# Substitutions in a minibinder against a class A beta-lactamase domain

The target is a beta-lactamase class A catalytic domain-containing protein from Micrococcaceae.

Target sequence: MQRILAENSGYRIGVALADTRDGEQRSYGDGSEFVAASTAKIITAAAYYHLVETGEKSLDVPLGSFDAAFQVKSMVNASSNDAWLLLMQDIGYPKLIEYAASIGISYDPEQNLLTPAEMTDLLKQLSTGKLLNAEHTEELLGYMQQTNNERLIPAAVGPDITVRHKYGELEGYVHDAALLSSGERSYALTIYSWGEDGESEERLAMIHGLTEVVTRALLEK

Starting binder sequence: SNEARVRQVLGDEGFENFMRIYRREQSTPLNDLTEDQLKSAIRSIARKYPKDGDARMAQLLFLSI

The two are predicted to dock like this:
């Protein structure tokens, strides 16, 4: 871990890693707030499902040109900004802020700032059923597979590792946040990064290298 | 249109604030910009006005992938 961070010191890099089954979380590099880019779409998705569970919202109602279920899938699996806007407008910023706070995350939709640790904790809570009922948990996790960008964390894991992830890219930020599992082992890994070059082969190699260190240490047999 | 798209993202009040900034920084009517030019203008405005909420939201929703 530290060697790759040192070799790539031209980037801001923040890494958070947690075993989803115990409470221990580790952080490496820059633990401060990043512009989360599209990784924050998971907060919006969880908030909408939560409001469905309280009876305040429904997946079957029209939202834009499609139903809300379609918009949630499109926002998460295809990283649709049109869907994100519709869902944020339907939930409203006060309820989004309140929801994030209720799960331990300080999040303002207009600022769109998260720490790697907050994103990792969000994934851990989601994967362990602490956010949503079983049906909605499995549905949201399902949307985080075979997404419209598999070039970051998913491209660096072996075929025996299940990946559920949300990537994000904006103005030099290149991020991926993933749940990684093999057999009974399960980890949440967030890699946030910023650099002036945006997405590049060097950036991809850095993200792949960090991922490989984690999977070789924790998931390979 | 580009004006309609930006208004959809920001709402009426946010759009009017964005247009005040845009007209200060740019001479080309917003609706005359190509997609690449629109994204470039939003990027420039967001960089120059990093604490303006409407500029940041436009950056987020037009430029994120």
């Amino acid at each position: 871990m530290q060697r790759i961070l040192a070799e790539n010191s031209g980037y801001r890099i923040g890494v958070a890693l947690a075993d989803t089954r115990d409470g221990e979380q580790r952080s490496y590099g820059d633990g401060s707030e990043f512009v989360a880019a599209s990784t924050a779409k998971i907060i919006t998705a969880a908030a909408y499902y939560h409001l469905v569970e309280t009876g305040e919202k429904s997946l079957d109602v029209p939202l834009g040109s499609f139903d809300a279920a379609f918009q949630v899938k499109s926002m998460v699996n295809a990283s649709s900004n049109d869907a994100w806007l519709l869902l944020m407008q339907d939930i409203g910023y006060p309820k989004l802020i309140e929801y994030a706070a209720s799960i331990g995350i300080s999040y303002d939709p207009e600022q769109n700032l998260l720490t790697p640790a907050e994103m990792t904790d969000l994934l851990k809570q989601l994967s362990t059923g602490k956010l949503l009922n079983a049906e909605h948990t499995e549905e949201l996790l399902g949307y985080m597979q075979q997404t419209n960008n598999e070039r970051l964390i998913p491209a660096a894991v072996g075929p025996d590792i299940t990946v559920r992830h949300k990537y994000g890219e904006l103005e030099g930020y290149v991020h991926d946040a993933a749940l990684l599992s093999s057999g009974e082992r399960s980890y949440a890994l967030t890699i946030y990064s910023w650099g002036e070059d945006g997405e590049s082969e060097e950036r991809l190699a850095m993200i792949h290298g960090l991922t490989e260190v984690v999977t070789r240490a924790l998931l390979e047999k | 249109s580009n004006e309609a798209r930006v208004r959809q993202v920001l709402g009426d009040e946010g759009f009017e604030n964005f247009m005040r900034i845009y007209r200060r920084e740019q001479s080309t009517p917003l609706n005359d910009l190509t997609e690449d030019q629109l994204k470039s203008a939003i990027r420039s405005i967001a960089r120059k006005y990093p604490k303006d909420g409407d500029a940041r939201m436009a950056q987020l929703l037009f430029l994120s992938i």

All structures and binding effects here are computed, and would take experiments to confirm.

## Design 1

What would you expect R to P at binder position 47 to do to binding, if anything?

It is predicted to weaken it greatly, so the starting design stays. In helix 3, R47 forms a salt bridge with the target's E171, whereas the variant cannot be placed reliably. Proline removes the charge and probably disrupts the helix too.

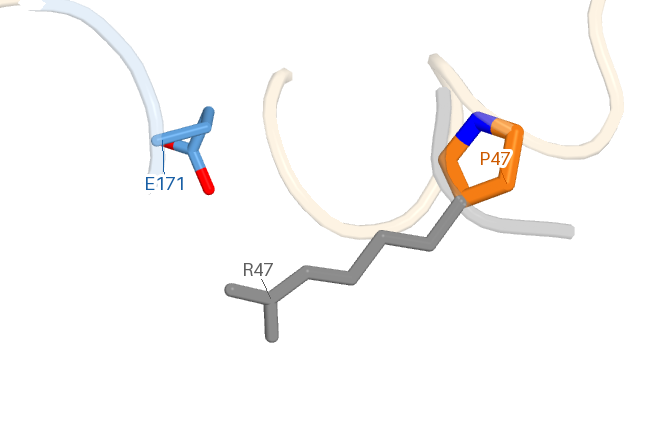
R to P at position 47, overlaid on the earlier pose, with the old side chain gray, the new one orange and target E171 blue. Each close-up shows one of several predicted models, with close polar atoms joined by dashes; the description keeps to bonds found in a majority of the models.

## Design 2

Can I order L to Y at position 61 without worrying about losing binding?

Yes, predicted binding improves, making this the best design so far. This helix 4 residue keeps its backbone hydrogen bond to target N81 and still rests against W84 and L85, though no longer M88. Binder R56 gains a hydrogen bond to target Q111. An aromatic ring may cover the hydrophobic patch better than leucine.

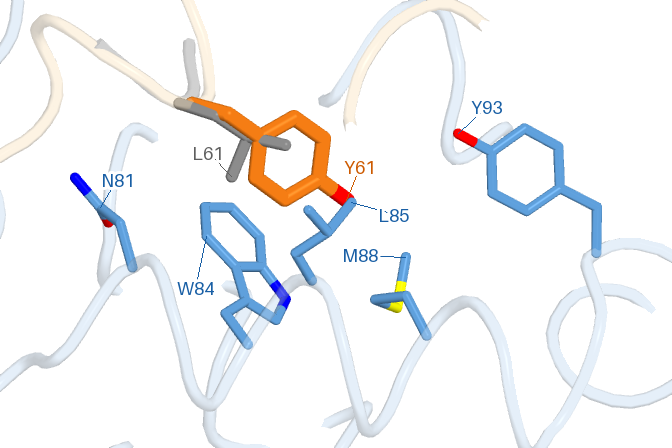
L to Y at position 61, with target N81, W84, L85 and M88.

## Design 3

Does Y to V at position 61 give tighter or looser binding than the best design so far?

Far looser, by prediction, so tyrosine stays. Y61 touches the target's N81, W84 and L85, but with valine no dependable binding arrangement emerges. Valine is probably too short for the patch, and its branching suits helices poorly.

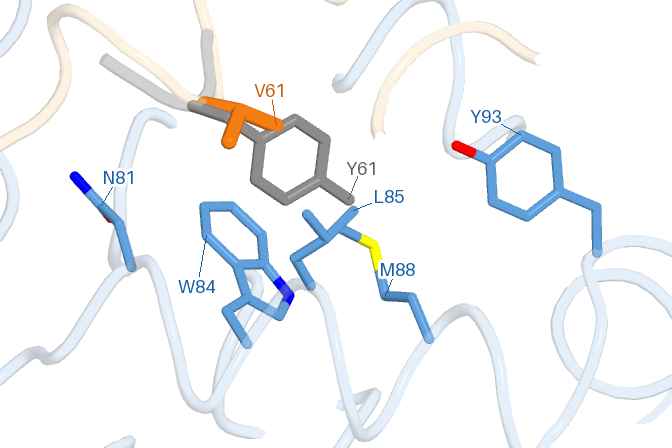
Y to V at position 61, with target N81, W84 and L85.

## Design 4

Is this binder improved by Y to S at position 61 together with S to L at position 64?

It appears not; predicted binding falls sharply, and neither is kept. Both original residues make backbone hydrogen bonds to target N81, while the variant's placement is uncertain. Losing the ring against target W84 and L85 could suffice, but the loop substitution at 64 may also contribute.

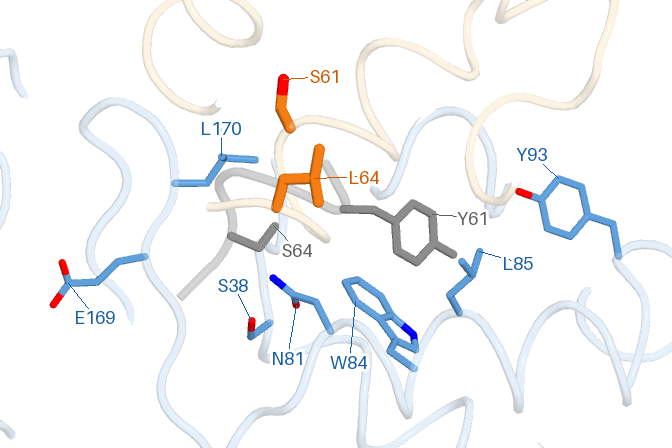
Y to S at position 61 and S to L at position 64, overlaid on the earlier pose, with target N81, W84 and L85.

## Design 5

Suppose someone swaps in L to M at position 60. Is that an upgrade?

Yes, a predicted upgrade, and it carries forward. Like leucine, this helix 4 methionine lies against target W84 and N112.

The surroundings shift both ways. Binder K51 gains a backbone hydrogen bond to target Q111, binder Y61 settles against target N81, and binder D54 nears the like-charged target E110. The binder's Q8, R56 and M57 each lose a contact, with target L85, Q111 and E110 respectively. Flexible methionine may fit better, but the contacts give no clear explanation.

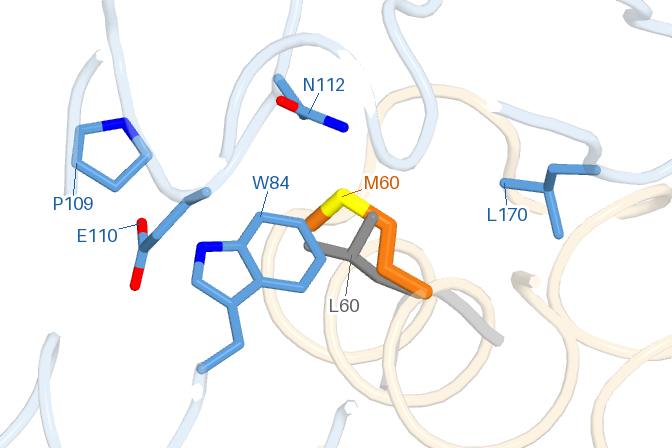
L to M at position 60, with target W84 and N112.

## Design 6

What would you expect from V to M at position 9 combined with R to W at position 43?

Much weaker predicted binding, so both are dropped. V9 in helix 1 touches target L85, and R43 in helix 3 forms a salt bridge with target E171. The variant finds no convincing fit. Lost charge or added bulk could be responsible, and the two substitutions cannot be separated.

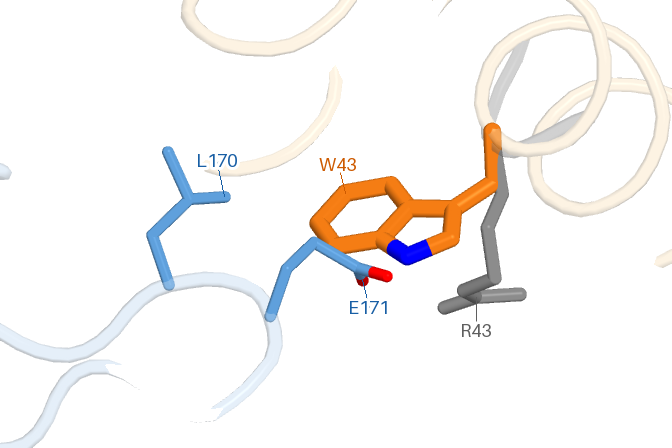
R to W at position 43, overlaid on the earlier pose, with target L170 and E171.

## Design 7

Can I make R to K at position 43 without sacrificing binding?

No, predicted binding drops, and arginine stays. Lysine still touches target E171, but the salt bridge disappears. Binder L63 also leaves that glutamate, binder K51 loses its bond to target Q111, and binder D54 moves away from target E110. Charge alone seems insufficient: arginine's longer reach and forked tip probably matter.

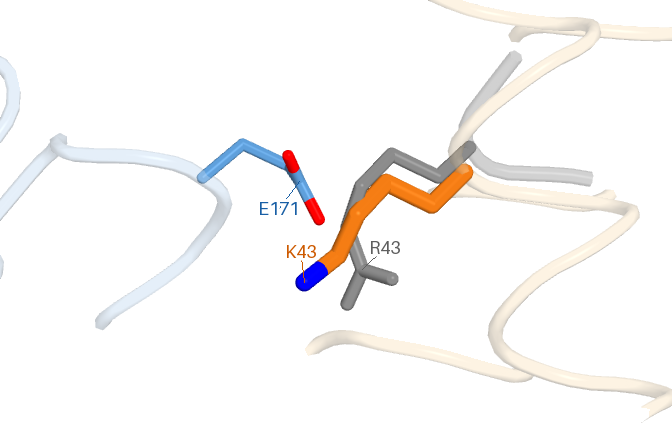
R to K at position 43, with target E171.

## Design 8

With D to K at position 52 and M to H at position 60, does the binder hold more tightly or more loosely?

Much more loosely, as computed, so neither is retained. Loop residue D52 only grazes target Q111, and K52 makes no lasting contact. H60 hydrogen-bonds to the backbone of target E110 and still touches N112, but loses W84.

Among other shifts, binder Y61 picks up target W84 and binder Q59 loses target E171. A polar ring may suit position 60 poorly, though that substitution is not tested alone.

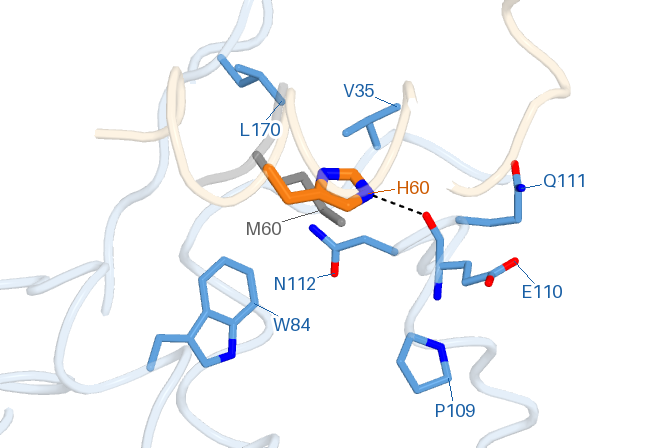
M to H at position 60, with target W84, E110 and N112.

## Design 9

Do G to R at position 53 and Y to F at position 61 improve this binder?

It appears so; predicted binding strengthens, and this becomes the best design so far. Where glycine hardly reaches the target, R53 in helix 4 forms a salt bridge with target E110. F61 gives up a hydrogen bond that tyrosine makes to target D82, but lies against the hydrophobic W84, L85 and M88.

Nearby, binder R56 shifts from target Q111 to the backbone of E110, and binder D54 no longer sits close to that glutamate. Charge pairing and hydrophobic fit may both help, so neither substitution gets sole credit.

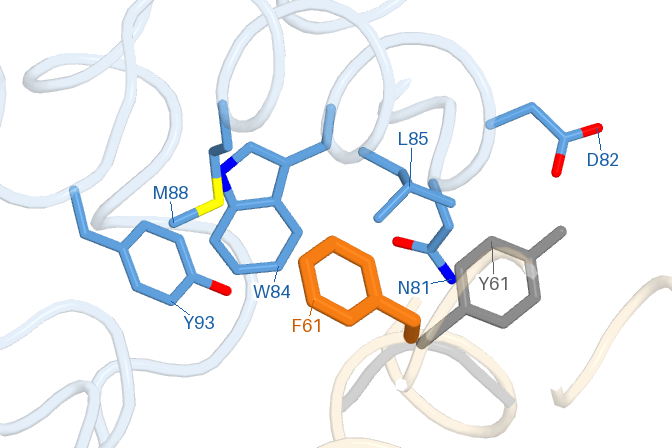
Y to F at position 61, with target D82, W84, L85 and M88.

## Design 10

Suppose someone introduces Q to D at position 8 and R to N at position 53. Is that an upgrade?

No, a predicted downgrade, and both are discarded. In helix 1, D8 keeps the backbone hydrogen bond to target Q89 but loses contact with L85. N53 only brushes target E110 and Q111, without a salt bridge. Either loss could account for the decline.

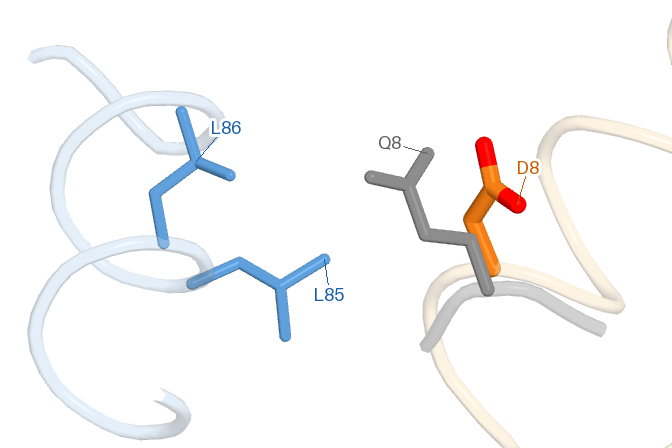
Q to D at position 8, with target L85 and L86.

## Design 11

What, if anything, should I to N at position 65 do to binding?

Next to nothing is predicted, so isoleucine stays. The binder's last residue keeps its backbone hydrogen bonds with target S38 and E169. Asparagine trades packing against target E169 for a further hydrogen bond to it and contact with Y167. These changes apparently balance out.

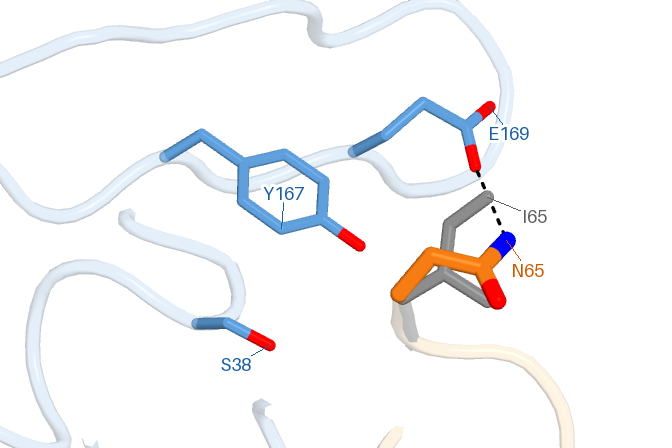
I to N at position 65, with target S38, Y167 and E169.

## Design 12

Can I order I to K at position 65 without fear of weaker binding?

Yes, binding is expected to improve, and lysine carries forward. The backbone bonds to target S38 and E169 persist, while the side chain moves from target E169 to Y167. Asparagine also reaches that tyrosine without benefit, so this contact alone does not explain the gain. Positive charge near target E169 may help, although no salt bridge appears.

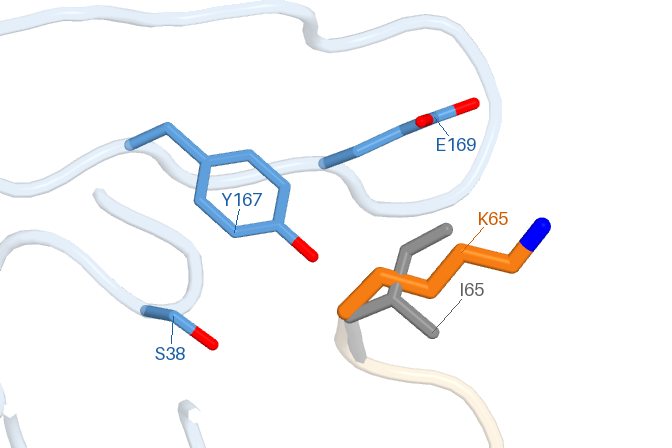
I to K at position 65, with target S38, Y167 and E169.

## Design 13

Does Q to Y at position 59 make binding tighter or looser than in the best design so far?

Looser, by prediction, so glutamine stays. Both side chains reach from helix 4 to target L170 and E171. With tyrosine, however, binder M60 loses target M88 and binder K65 loses target Y167. The bulky ring may nudge the helix out of place.

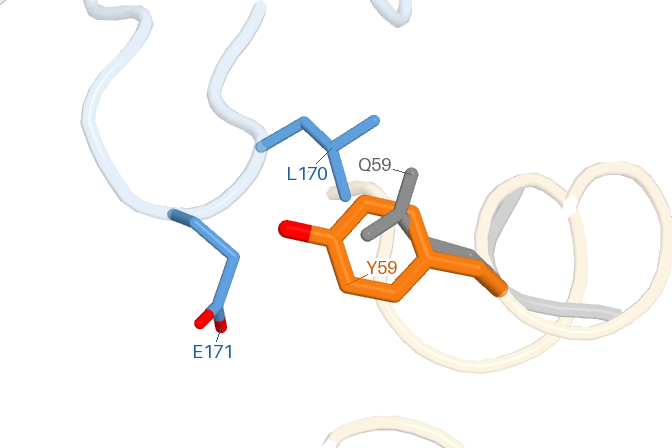
Q to Y at position 59, with target L170 and E171.

## Design 14

Is this binder improved by Q to K at position 59?

It appears not; computed binding is about the same, and glutamine is retained. Lysine touches target E171 but loses L170. It forms no salt bridge, perhaps because the binder's R43 and R47 already pair with that glutamate.

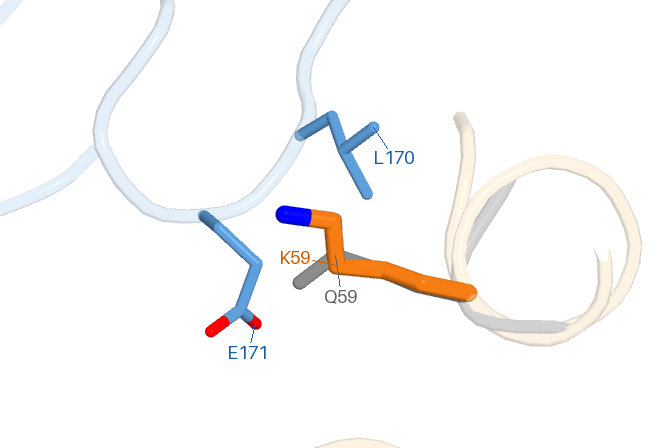
Q to K at position 59, with target L170 and E171.

## Design 15

Suppose someone swaps in V to R at position 9 and R to D at position 53. Is that an upgrade?

No, a large predicted downgrade, and neither is kept. Where valine only skims target L85, R9 rests against it and forms a salt bridge with target D82. D53 replaces the salt bridge to target E110 with a like charge close by. Binder R56 shifts from target E110 to Q111, and binder M60 loses target M88. Repulsion plausibly outweighs the new bridge, though R9 may itself be harmful.

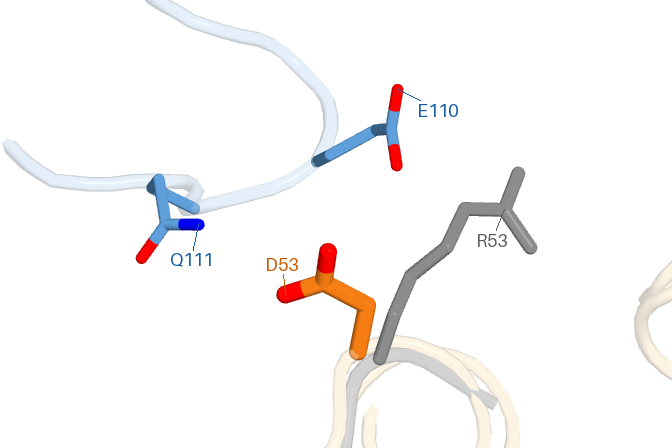
R to D at position 53, with target E110 and Q111.

## What this target wants from a binder

Design 12 is the best overall, with far better predicted binding than the start. It carries G to R at position 53, L to M at position 60, L to F at position 61 and I to K at position 65.

Final binder sequence: SNEARVRQVLGDEGFENFMRIYRREQSTPLNDLTEDQLKSAIRSIARKYPKDRDARMAQMFFLSK

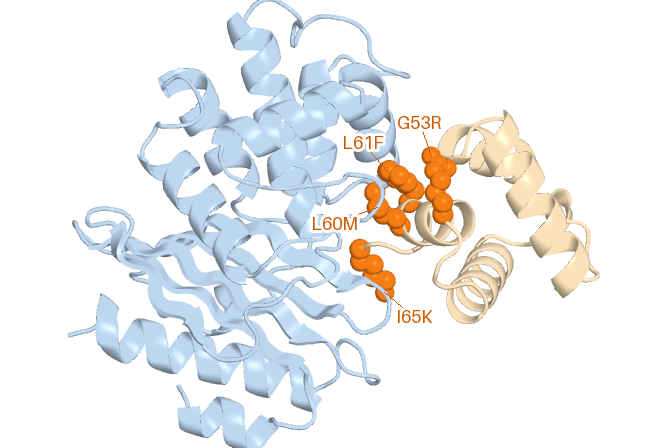
The final complex, with the target pale blue, the binder pale orange and side chains that differ from the start as orange spheres.

The predictions favor large hydrophobic side chains against the target's W84, L85 and M88: an aromatic ring at binder position 61 and methionine at 60. They also favor arginines facing the target's acids, at 43 and 47 for E171 and probably at 53 for E110, although 53 is never varied alone. At binder position 65, whose backbone bonds to target S38 and E169, lysine fares best of those tried. Position 59 accepts glutamine or lysine.

The predictions disfavor proline at 47, lysine at 43, small residues at 61 and tyrosine at 59. Paired substitutions also caution, less firmly, against histidine at 60 and a negative charge at 53.